# A nanobody on a bacterial nucleotidyltransferase: side-chain swaps at the interface

The target is a nucleotidyltransferase family protein from an Elusimicrobiota bacterium, and the binder is a nanobody. Enzymes of this family transfer nucleotide groups to their substrates. The surface covered by the starting nanobody is largely greasy near its middle, where Leu16, Val21, Met25, Ile26, Pro27 and Ala59 of the target lie. Polar and charged groups are scattered around them: Asp19, Ser62 and His63, and, on a separate stretch of helix, Glu221, Asp224 and Ser227.

All three binding loops of the nanobody take part. In the first loop, Asp29, Ser30 and Ile32 touch the target; in the second, Phe52, Leu54, Tyr55 and Asp56; in the third, Lys99, Leu101 and Leu102. Residues are numbered sequentially along each chain.

Every structure and every effect described here was computed; nothing was measured in a laboratory.

Target sequence: MSVIILAGGNAECMRLGEDYVPKLMIPIGGKPLLEHHIEWLKAAGQDSIRLCLGVNADAVRSHFSDGSAWGVRLQYLVYQNRIGNAGMVKSLGAASLPDDTLVLLGDVWARFDLAKMFEFHRSHAGLATLALRKPVKDDGAQTVVMGPSRRVVSFPDYPSDDPEAMAAVPVWIIRRALLHHVPDEGPCSFLKDVFPAAVRAGHELYGFPVAGEALDIGTPERLDQLSRRYAKSLAA

Starting nanobody, the first current lead: QVQLVESGGGLVQPRGSLRLSCAASGFVDSIIAMSWYRQAPGKEREMVSTIFMLYDKINYSDSVKGRFTISRDNAKNTVYLHMNSLKPEDTAVYYCNAKLLLSSPWGQGTQVTVSS

Co-folded model of the target and the binder:
């Protein structure tokens, strides 16, 4: 399986005073966020990672280099912000991708069992598996509704009145054939455009309710909360 | 809660050298960057140099480029400012600053005096 981390555009940097700091380099327990992602991916048997970065890619590269010190292979790619996250993945070319690709957006902290998510993905022939979590109050995440056998049925606008609604975690496994549903031009998002269009066209997508930690870390406050929680966990 | 303790200030002759140290304690694993600032009498506090703790990025003010070098020792949670070719206009109280996500604590400062 191939792994792609999308950490360009709005997800790439955090403003800290007059400095812009790569989110992937923010310390969580004294280690960069990307190191935590690498450890999590390695625990699931994934050791080859493509990093799609924009500005400040040099900071990430200066620390991680080719990834060999962490037992992985890192490939650095230029993130093309104006084509969106799905456009970015398609731009890599279907021939350069295996049948299955794990995609992570940079604004996620996730500590759920990826091996079980891979196993579930292999158990179906759908075009994607979407990690889902229980929604929280004032959730900004995309709402997703599953039907029987975890088949994704719809992507309602937030807030949703549906009691079966889940929140999307920006972690998904895609089949190469899904890329045929990514237009060649214009900005294109998996959650906003590609997944809903594939469902409307009758293609199968499946949800994977996570039984672990999955947090949106898109703000300094959420990152600080995570860092403090991680420090408490280490002291226990 | 991060605490910063500066040391290494003193009186020095023009064209001399001095090394300042800033030792951090407390939630040091949350520090993103450390900076040296200085404040001369009657002037605003100004940035001298900034170093990022987990990746290679260093900033210098134009007034110290080529003369001052910032470095870090992450094992000791300490940042150094190596000051060379000192001038009387470098006379100031030098402050250490740490940048965290939601806070930016300061040290108490250390005096550097370059005789005229």
């Amino acid at each position: 399986m191939s792994v792609i981390i999308l950490a360009g555009g709005n997800a790439e940097c955090m403003r800290l005073g007059e400095d812009y700091v790569p989110k992937l380099m923010i310390p969580i327990g004294g280690k960069p966020l990307l190191e935590h992602h690498i450890e999590w991916l390695k625990a699931a048997g994934q050791d080859s990672i493509r990093l799609c970065l924009g500005v400040n890619a040099d900071a990430v590269r200066s620390h991680f280099s080719d990834g060999s010190a962490w037992g992985v292979r890192l490939q650095y790619l230029v993130y093309q912000n104006r084509i969106g996250n799905a456009g970015m993945v398609k731009s890599l070319g279907a021939a350069s991708l295996p049948d299955d690709t794990l995609v992570l957006l940079g604004d996620v902290w996730a500590r759920f069992d990826l091996a079980k998510m891979f196993e579930f993905h292999r158990s179906h022939a759908g075009l994607a598996t979407l990690a889902l979590r229980k929604p929280v109050k004032d959730d900004g995440a995309q709402t997703v509704v599953m039907g029987p056998s975890r088949r994704v049925v719809s992507f309602p606008d937030y807030p949703s009145d549906d009691p079966e609604a889940m929140a999307a975690v920006p972690v998904w496994i895609i089949r190469r054939a899904l890329l045929h549903h990514v237009p060649d031009e214009g900005p294109c998002s998996f959650l906003k455009d590609v997944f809903p269009a594939a469902v409307r066209a009758g293609h199968e997508l499946y949800g994977f309710p996570v039984a672990g930690e999955a947090l949106d870390i898109g703000t300094p406050e959420r990152l600080d909360q995570l860092s403090r929680r991680y420090a408490k966990s280490l002291a226990a | 809660q991060v605490q910063l303790v500066e040391s290494g200030g003193g009186l020095v002759q023009p064209r001399g050298s001095l090394r300042l140290s800033c030792a951090a304690s407390g939630f040091v694993d949350s520090i993103i960057a450390m900076s040296w600032y200085r404040q001369a009498p009657g002037k605003e506090r100004e940035m001298v140099s900034t170093i990022f703790m987990l990746y290679d990025k260093i900033n210098y003010s134009d007034s110290v480029k080529g003369r001052f070098t910032i470095s870090r020792d992450n094992a000791k949670n300490t940042v150094y400012l190596h000051m060379n070719s000192l001038k009387p206009e470098d006379t100031a109280v030098y402050y250490c600053n740490a940048k965290l996500l939601l806070s930016s604590p300061w040290g108490q400062g250390t005096q550097v005096t370059v005789s005229s």

Variant 1 carried the swap of aspartate 56 to glutamate in the second loop. The backbone of Asp56 hydrogen-bonded to the target's Ser62, and its side chain lay against the same residue. The swap was predicted to be harmless, bringing no real gain either, and the current lead was kept. Glu56 had only a marginal contact with Ser62 and the hydrogen bond was gone. The negative charge was retained, and the lost contact apparently mattered little.

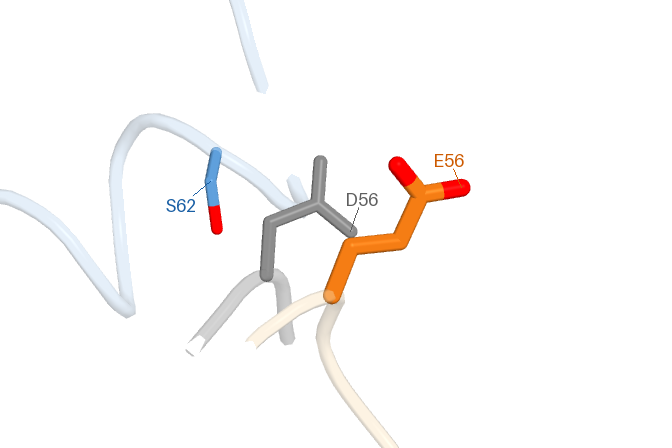
Aspartate 56 to glutamate, with the old side chain in gray, the new one in orange and the target's Ser62 in blue. Here and below, any dashes link polar atoms that lie close in one sampled model; the text counts only contacts that most of the models share.

Variant 2 combined isoleucine 32 to histidine in the first loop with asparagine 59 to leucine, just beyond the tip of the second. Ile32 sat in the greasy patch against the target's Leu16, Val21, Ile26 and Pro27, while Asn59 only grazed Asp19. Together the swaps were predicted to bind much more weakly, so the lead did not change. The model gave no reliable placement for either new residue. Putting polar histidine into a greasy pocket is a plausible cause, but the pair cannot be separated.

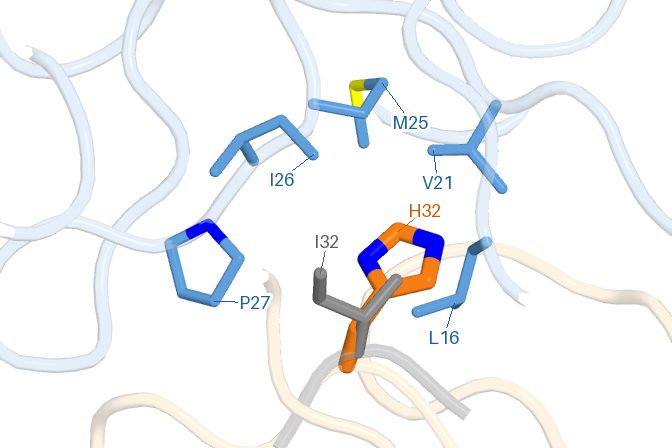
Isoleucine 32 to histidine, shown with the target's Leu16, Val21, Met25, Ile26 and Pro27.

Variant 3 tested isoleucine 32 to valine at that same greasy position, with the same four target neighbors at the outset. No meaningful change was predicted, and the lead stayed in place. Val32 still rested on Leu16, Val21 and Pro27 but no longer on Ile26. Phe52 of the binder gained contact with Val21, while Lys99 lost its contact with Leu16. Valine is slightly smaller but equally greasy, which probably explains the tolerance.

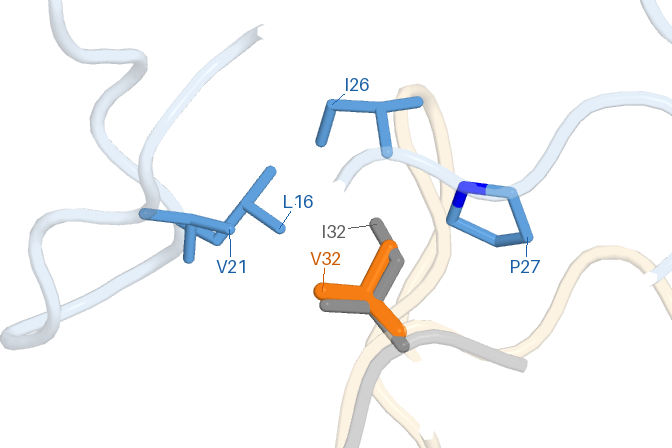
Isoleucine 32 to valine, shown with the target's Leu16, Val21, Ile26 and Pro27.

Variant 4 changed aspartate 29 to glutamine in the first loop. Asp29 lay against the target's Gly29 and Gly30 and shared a backbone-to-backbone hydrogen bond with Gly30. The swap was expected neither to help nor to hurt, and the lead was retained. Gln29 kept its contact with both glycines but not the hydrogen bond. Contacts from Tyr55 to Pro22 and from Lys99 to Leu16 also disappeared. The negative charge at position 29 therefore seems dispensable.

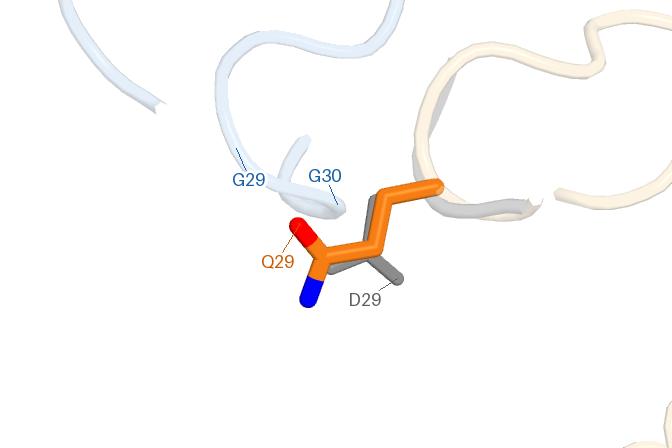
Aspartate 29 to glutamine, shown with the target's Gly29 and Gly30.

Variant 5 returned to position 56, this time with aspartate to asparagine. The lead's Asp56 still had its backbone hydrogen bond to Ser62 and its contact with that residue. The predicted effect was again close to nil, and the lead carried on unaltered. Asn56 held no lasting contact with the target, although Leu54 now reached Gly30. Removing the charge cost no more than lengthening the side chain had, which suggests that this edge of the interface is undemanding.

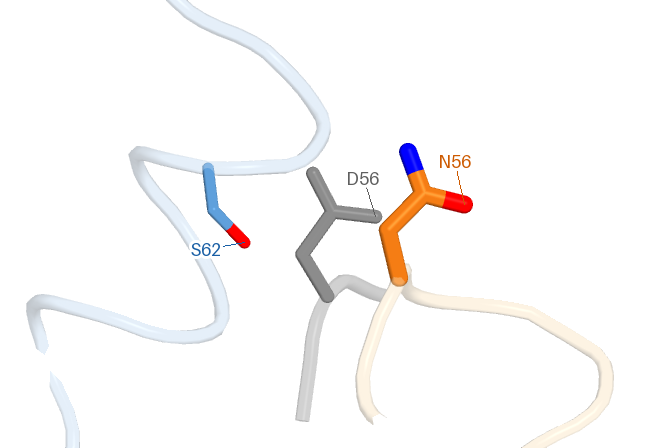
Aspartate 56 to asparagine, shown with the target's Ser62.

Variant 6 replaced tyrosine 55 with phenylalanine, removing a single hydroxyl group. Tyr55 lay against Pro22, Met25 and Ala59 of the target. This swap too was predicted to be harmless, and it did not displace the lead. Phe55 held all three contacts and added Val21. The aromatic ring was preserved, so it probably does most of the work here.

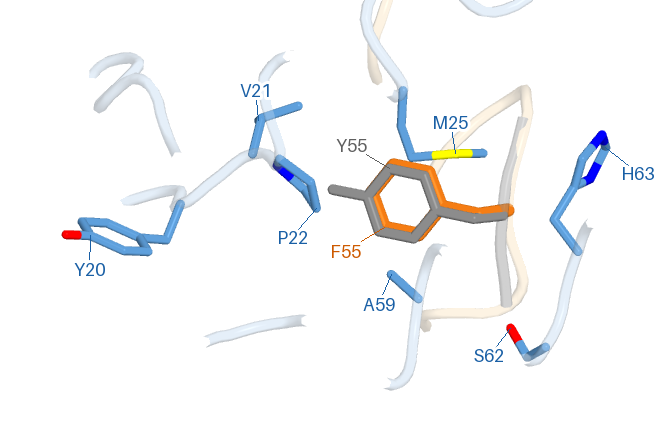
Tyrosine 55 to phenylalanine, shown with the target's Tyr20, Val21, Pro22, Met25, Ala59, Ser62 and His63.

Variant 7 paired leucine 54 to isoleucine in the second loop with leucine 102 to arginine in the third. Leu54 touched Pro27 and Pro32 and made a backbone hydrogen bond to His63; Leu102 covered Pro220, Glu221 and Asp224. The pair was predicted to be harmful, and the lead was not replaced. Ile54 preserved every contact of its predecessor. Arg102 formed a salt bridge with Asp224 but left Pro220, and Lys99 lost Leu16. The loss of greasy contact at 102 may have outweighed the new charge pairing, though neither swap was tested alone.

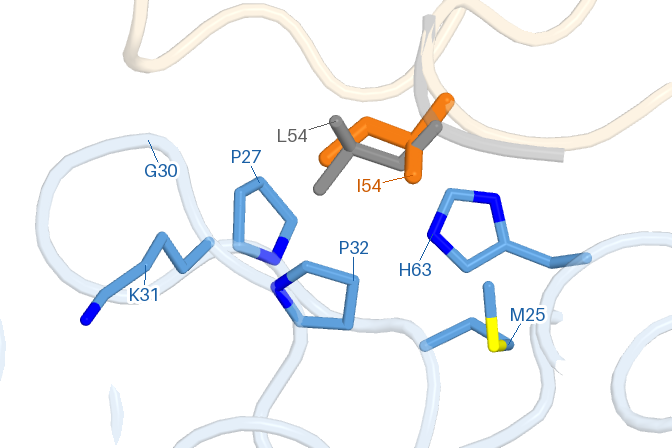
Leucine 54 to isoleucine, shown with the target's Met25, Pro27, Gly30, Lys31, Pro32 and His63.

Variant 8 exchanged phenylalanine 52 for arginine in the second loop. Phe52 rested on the target's Asp19, an acidic residue that offers an aromatic ring little. Even so, the predicted outcome was level with the lead, which remained as it was. Arg52 formed a salt bridge with Asp19, while Ile32 lost its contact with Leu16. The new charge pairing may have been offset by the lost greasy contact.

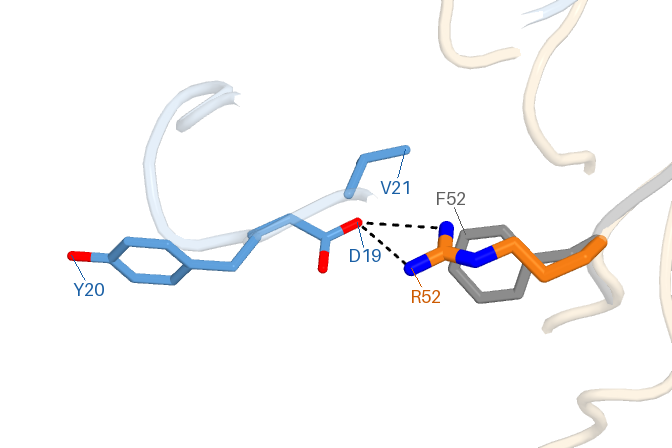
Phenylalanine 52 to arginine, shown with the target's Asp19, Tyr20 and Val21.

Variant 9 joined isoleucine 32 to leucine with aspartate 56 to asparagine. Ile32 again began against Leu16, Val21, Ile26 and Pro27, and Asp56 against Ser62. A predicted loss followed, and the lead was left alone. Leu32 kept Leu16, Ile26 and Pro27 but not Val21; Asn56 had no steady partner, and Phe52 gained Val21. Because asparagine 56 was neutral by itself, suspicion falls on leucine, whose different shape may fit the pocket less well. An effect of the combination cannot be excluded.

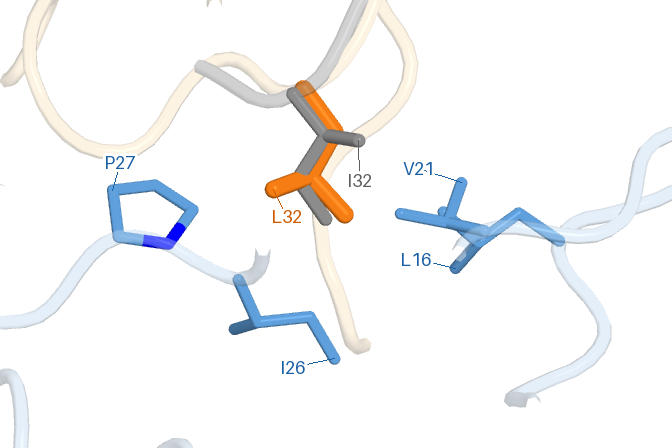
Isoleucine 32 to leucine, shown with the target's Leu16, Val21, Ile26 and Pro27.

Variant 10 put tyrosine in place of serine 30 in the first loop. Ser30 was small and hydrogen-bonded to the target's Ser227. The swap was predicted to hurt badly, and the lead stood. Tyr30 lay against Gly29 and Ala231 instead, without the hydrogen bond. The likely problem is size: a bulky ring had to be fitted where a small polar residue had been.

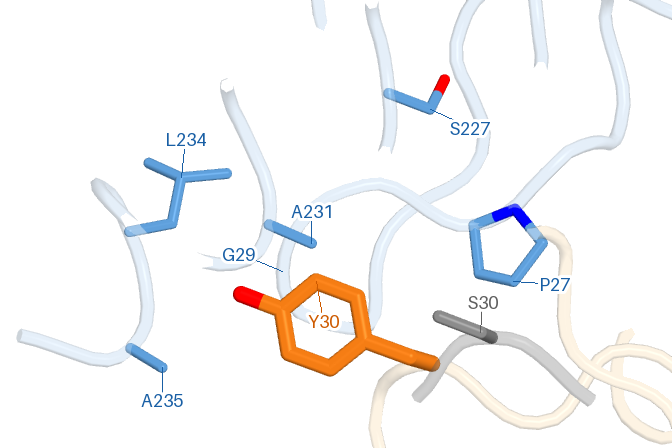
Serine 30 to tyrosine, shown with the target's Pro27, Gly29, Ser227, Ala231, Leu234 and Ala235.

Variant 11 changed phenylalanine 52 to isoleucine, where the lead's ring rested on Asp19. It was predicted to bind about as tightly as the lead, which was kept. Ile52 touched Leu16, Asp19 and Val21. Around it, Lys57 formed a salt bridge with Asp19, Tyr55 hydrogen-bonded to the backbone of Tyr20 but left Pro22, and Ile32 moved from Leu16 to Met14. These gains and losses may roughly have cancelled.

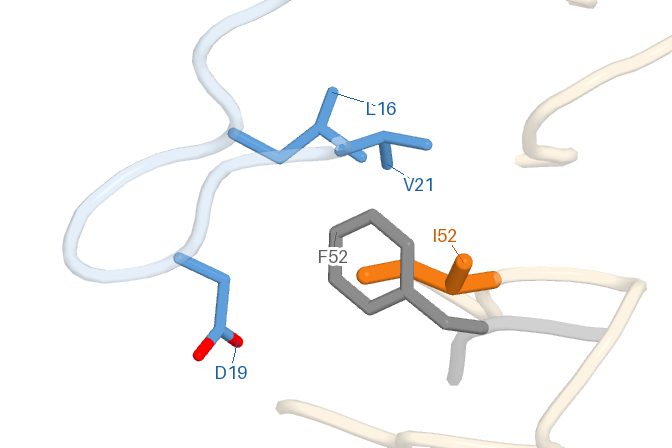
Phenylalanine 52 to isoleucine, shown with the target's Leu16, Asp19 and Val21.

Variant 12 combined asparagine 59 to lysine with leucine 102 to histidine. Asn59 barely met Asp19, while Leu102 covered Pro220, Glu221 and Asp224. The pair was predicted to bind more weakly, and the lead went forward unchanged. On paper the contacts looked richer: Lys59 formed a salt bridge with Asp19, and the His102 side chain hydrogen-bonded to the backbone of Pro220 and Glu221 while still covering all three residues. Only Lys99's contact with Leu16 was lost. The contacts do not explain the result, nor can the two swaps be told apart.

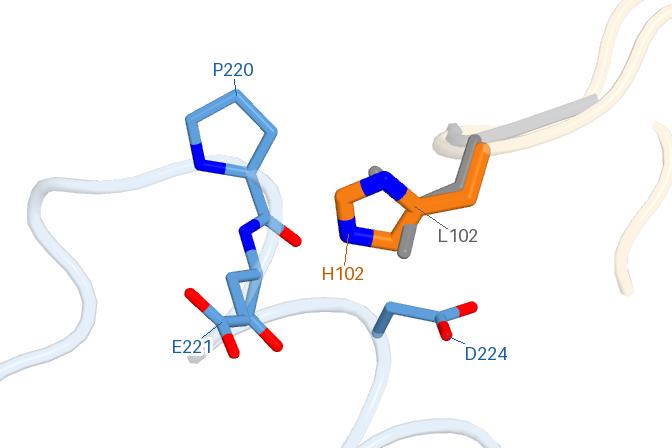
Leucine 102 to histidine, shown with the target's Pro220, Glu221 and Asp224.

Variant 13 turned isoleucine 31 into histidine in the first loop. Ile31 only skimmed the target's Pro27. The swap was nevertheless predicted to be severely harmful, and the lead held its place. His31 skimmed Pro27 just as lightly, and the one other difference was Tyr55 leaving Pro22. The contacts do not account for so large an effect.

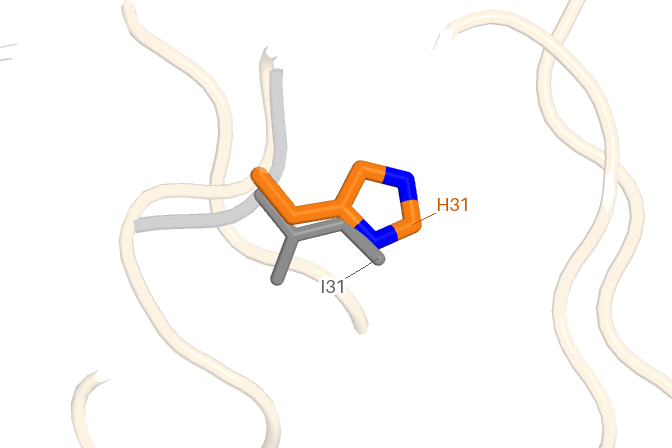
Isoleucine 31 to histidine, with no target residue close enough to be drawn.

Variant 14 changed leucine 54 to tyrosine in the second loop. Leu54 touched Pro27 and Pro32, and its backbone hydrogen-bonded to His63. The swap was predicted to bind more tightly, so it became the new current lead. Tyr54 kept those contacts and the hydrogen bond and added Gly30, while Phe52 gained Val21. A broad aromatic ring suits a surface of prolines and glycine, a likely reason for the gain.

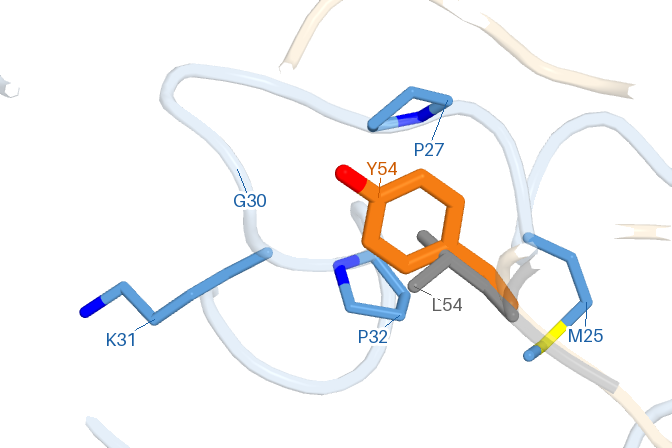
Leucine 54 to tyrosine, shown with the target's Met25, Pro27, Gly30, Lys31 and Pro32.

Variant 15, built on the tyrosine 54 lead, swapped leucine 102 to aspartate. Leu102 still covered Pro220, Glu221 and Asp224. The change was expected to hurt, and the lead was kept. Asp102 sat close to the target's Asp224, and contacts with Ile26 and Val21 were lost from Ile32, Phe52 and Tyr55. Repulsion between like charges is the probable cause.

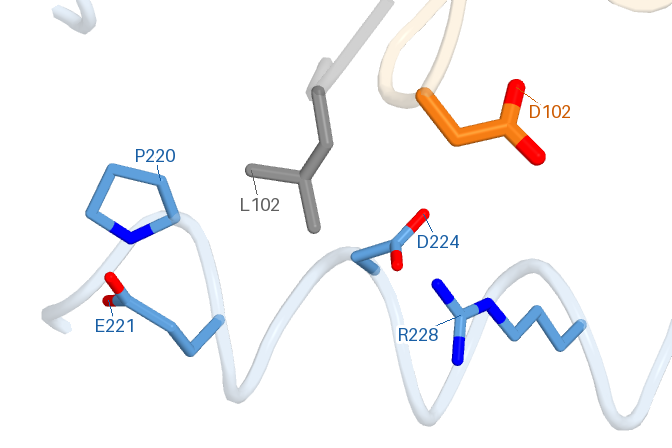
Leucine 102 to aspartate, shown with the target's Pro220, Glu221, Asp224 and Arg228.

Variant 16 brought together phenylalanine 27 to leucine, in the first loop, and lysine 99 to arginine, in the third. Phe27 had no steady contact with the target, and Lys99 only brushed Leu16. The pair gave a predicted gain and became the current lead. Leu27 still touched nothing on the target, whereas Arg99 rested firmly on Leu16. Ile32 lost Leu16 and Ile26, and Phe52 lost Val21. Arginine's larger side chain may have helped, but the share of each swap is unknown.

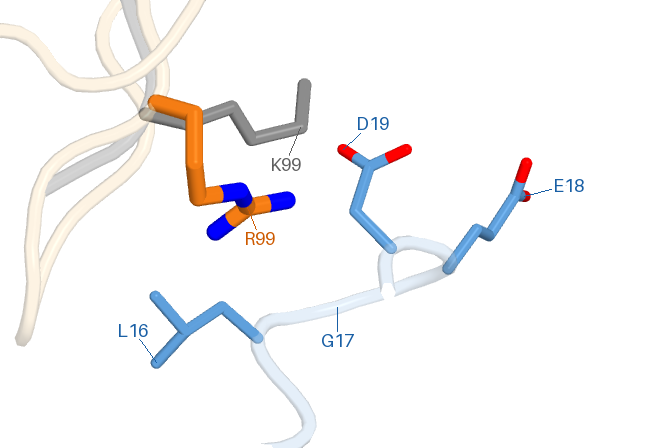
Lysine 99 to arginine, shown with the target's Leu16, Gly17, Glu18 and Asp19.

Variant 17 added alanine 33 to arginine in the first loop of that lead. Ala33 made no steady contact with the target. The swap was predicted to be helpful, and it was carried forward. Arg33 lay against Asp19 and formed a salt bridge with it. Pairing opposite charges where the binder had previously offered nothing is the likely reason.

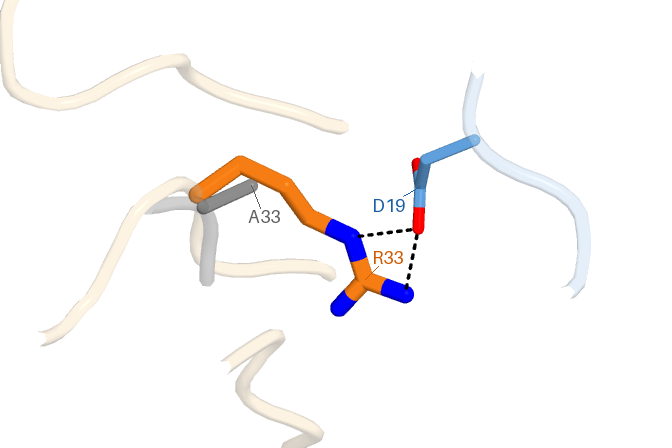
Alanine 33 to arginine, shown with the target's Asp19.

The overall best design was this last lead, with leucine 27, arginine 33, tyrosine 54 and arginine 99. It was predicted to bind far more tightly than the starting nanobody.

Best design: QVQLVESGGGLVQPRGSLRLSCAASGLVDSIIRMSWYRQAPGKEREMVSTIFMYYDKINYSDSVKGRFTISRDNAKNTVYLHMNSLKPEDTAVYYCNARLLLSSPWGQGTQVTVSS

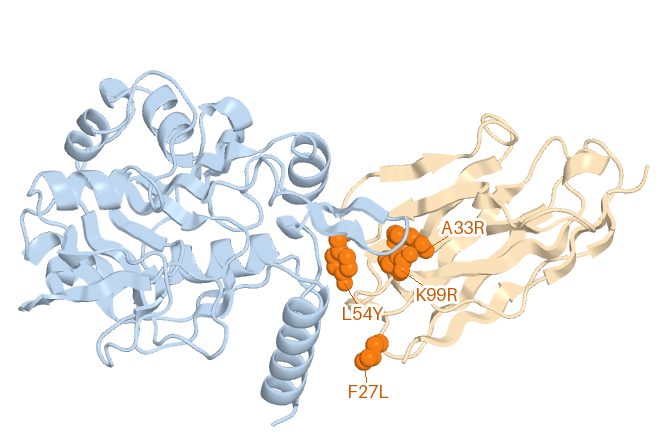
The whole complex of the best design, with the target in pale blue, the nanobody in pale orange and the side chains that differ from the start as orange spheres.

What this target wants, as far as the predictions go, is a greasy and aromatic core with well-placed positive charge beside it. In the best design, Ile32 met Val21 and Pro27, where the predictions favored isoleucine or valine; leucine and histidine appeared only in weaker pairs. Position 54 favored tyrosine, which spread over Pro27, Gly30 and Pro32. Position 55 needed an aromatic ring against Pro22, Met25 and Ala59, with or without the hydroxyl.

Asp19 of the target was modelled in salt bridges with both Arg33 and Arg99. Arginine 33 has the clearer support, since arginine 99 arrived together with leucine 27. A salt bridge to Asp19 was no guarantee of a gain, however: arginine 52 was neutral, and lysine 59 belonged to a weaker pair.

At position 102 the predictions favored leucine against Pro220, Glu221 and Asp224. Aspartate there was unfavorable by itself, and arginine and histidine occurred only in weaker pairs. Position 30 favored small serine over bulky tyrosine, and isoleucine 31 was best left alone, for reasons the contacts do not reveal. Positions 29, 52 and 56 tolerated every swap tried alone, which leaves them freer for other design needs.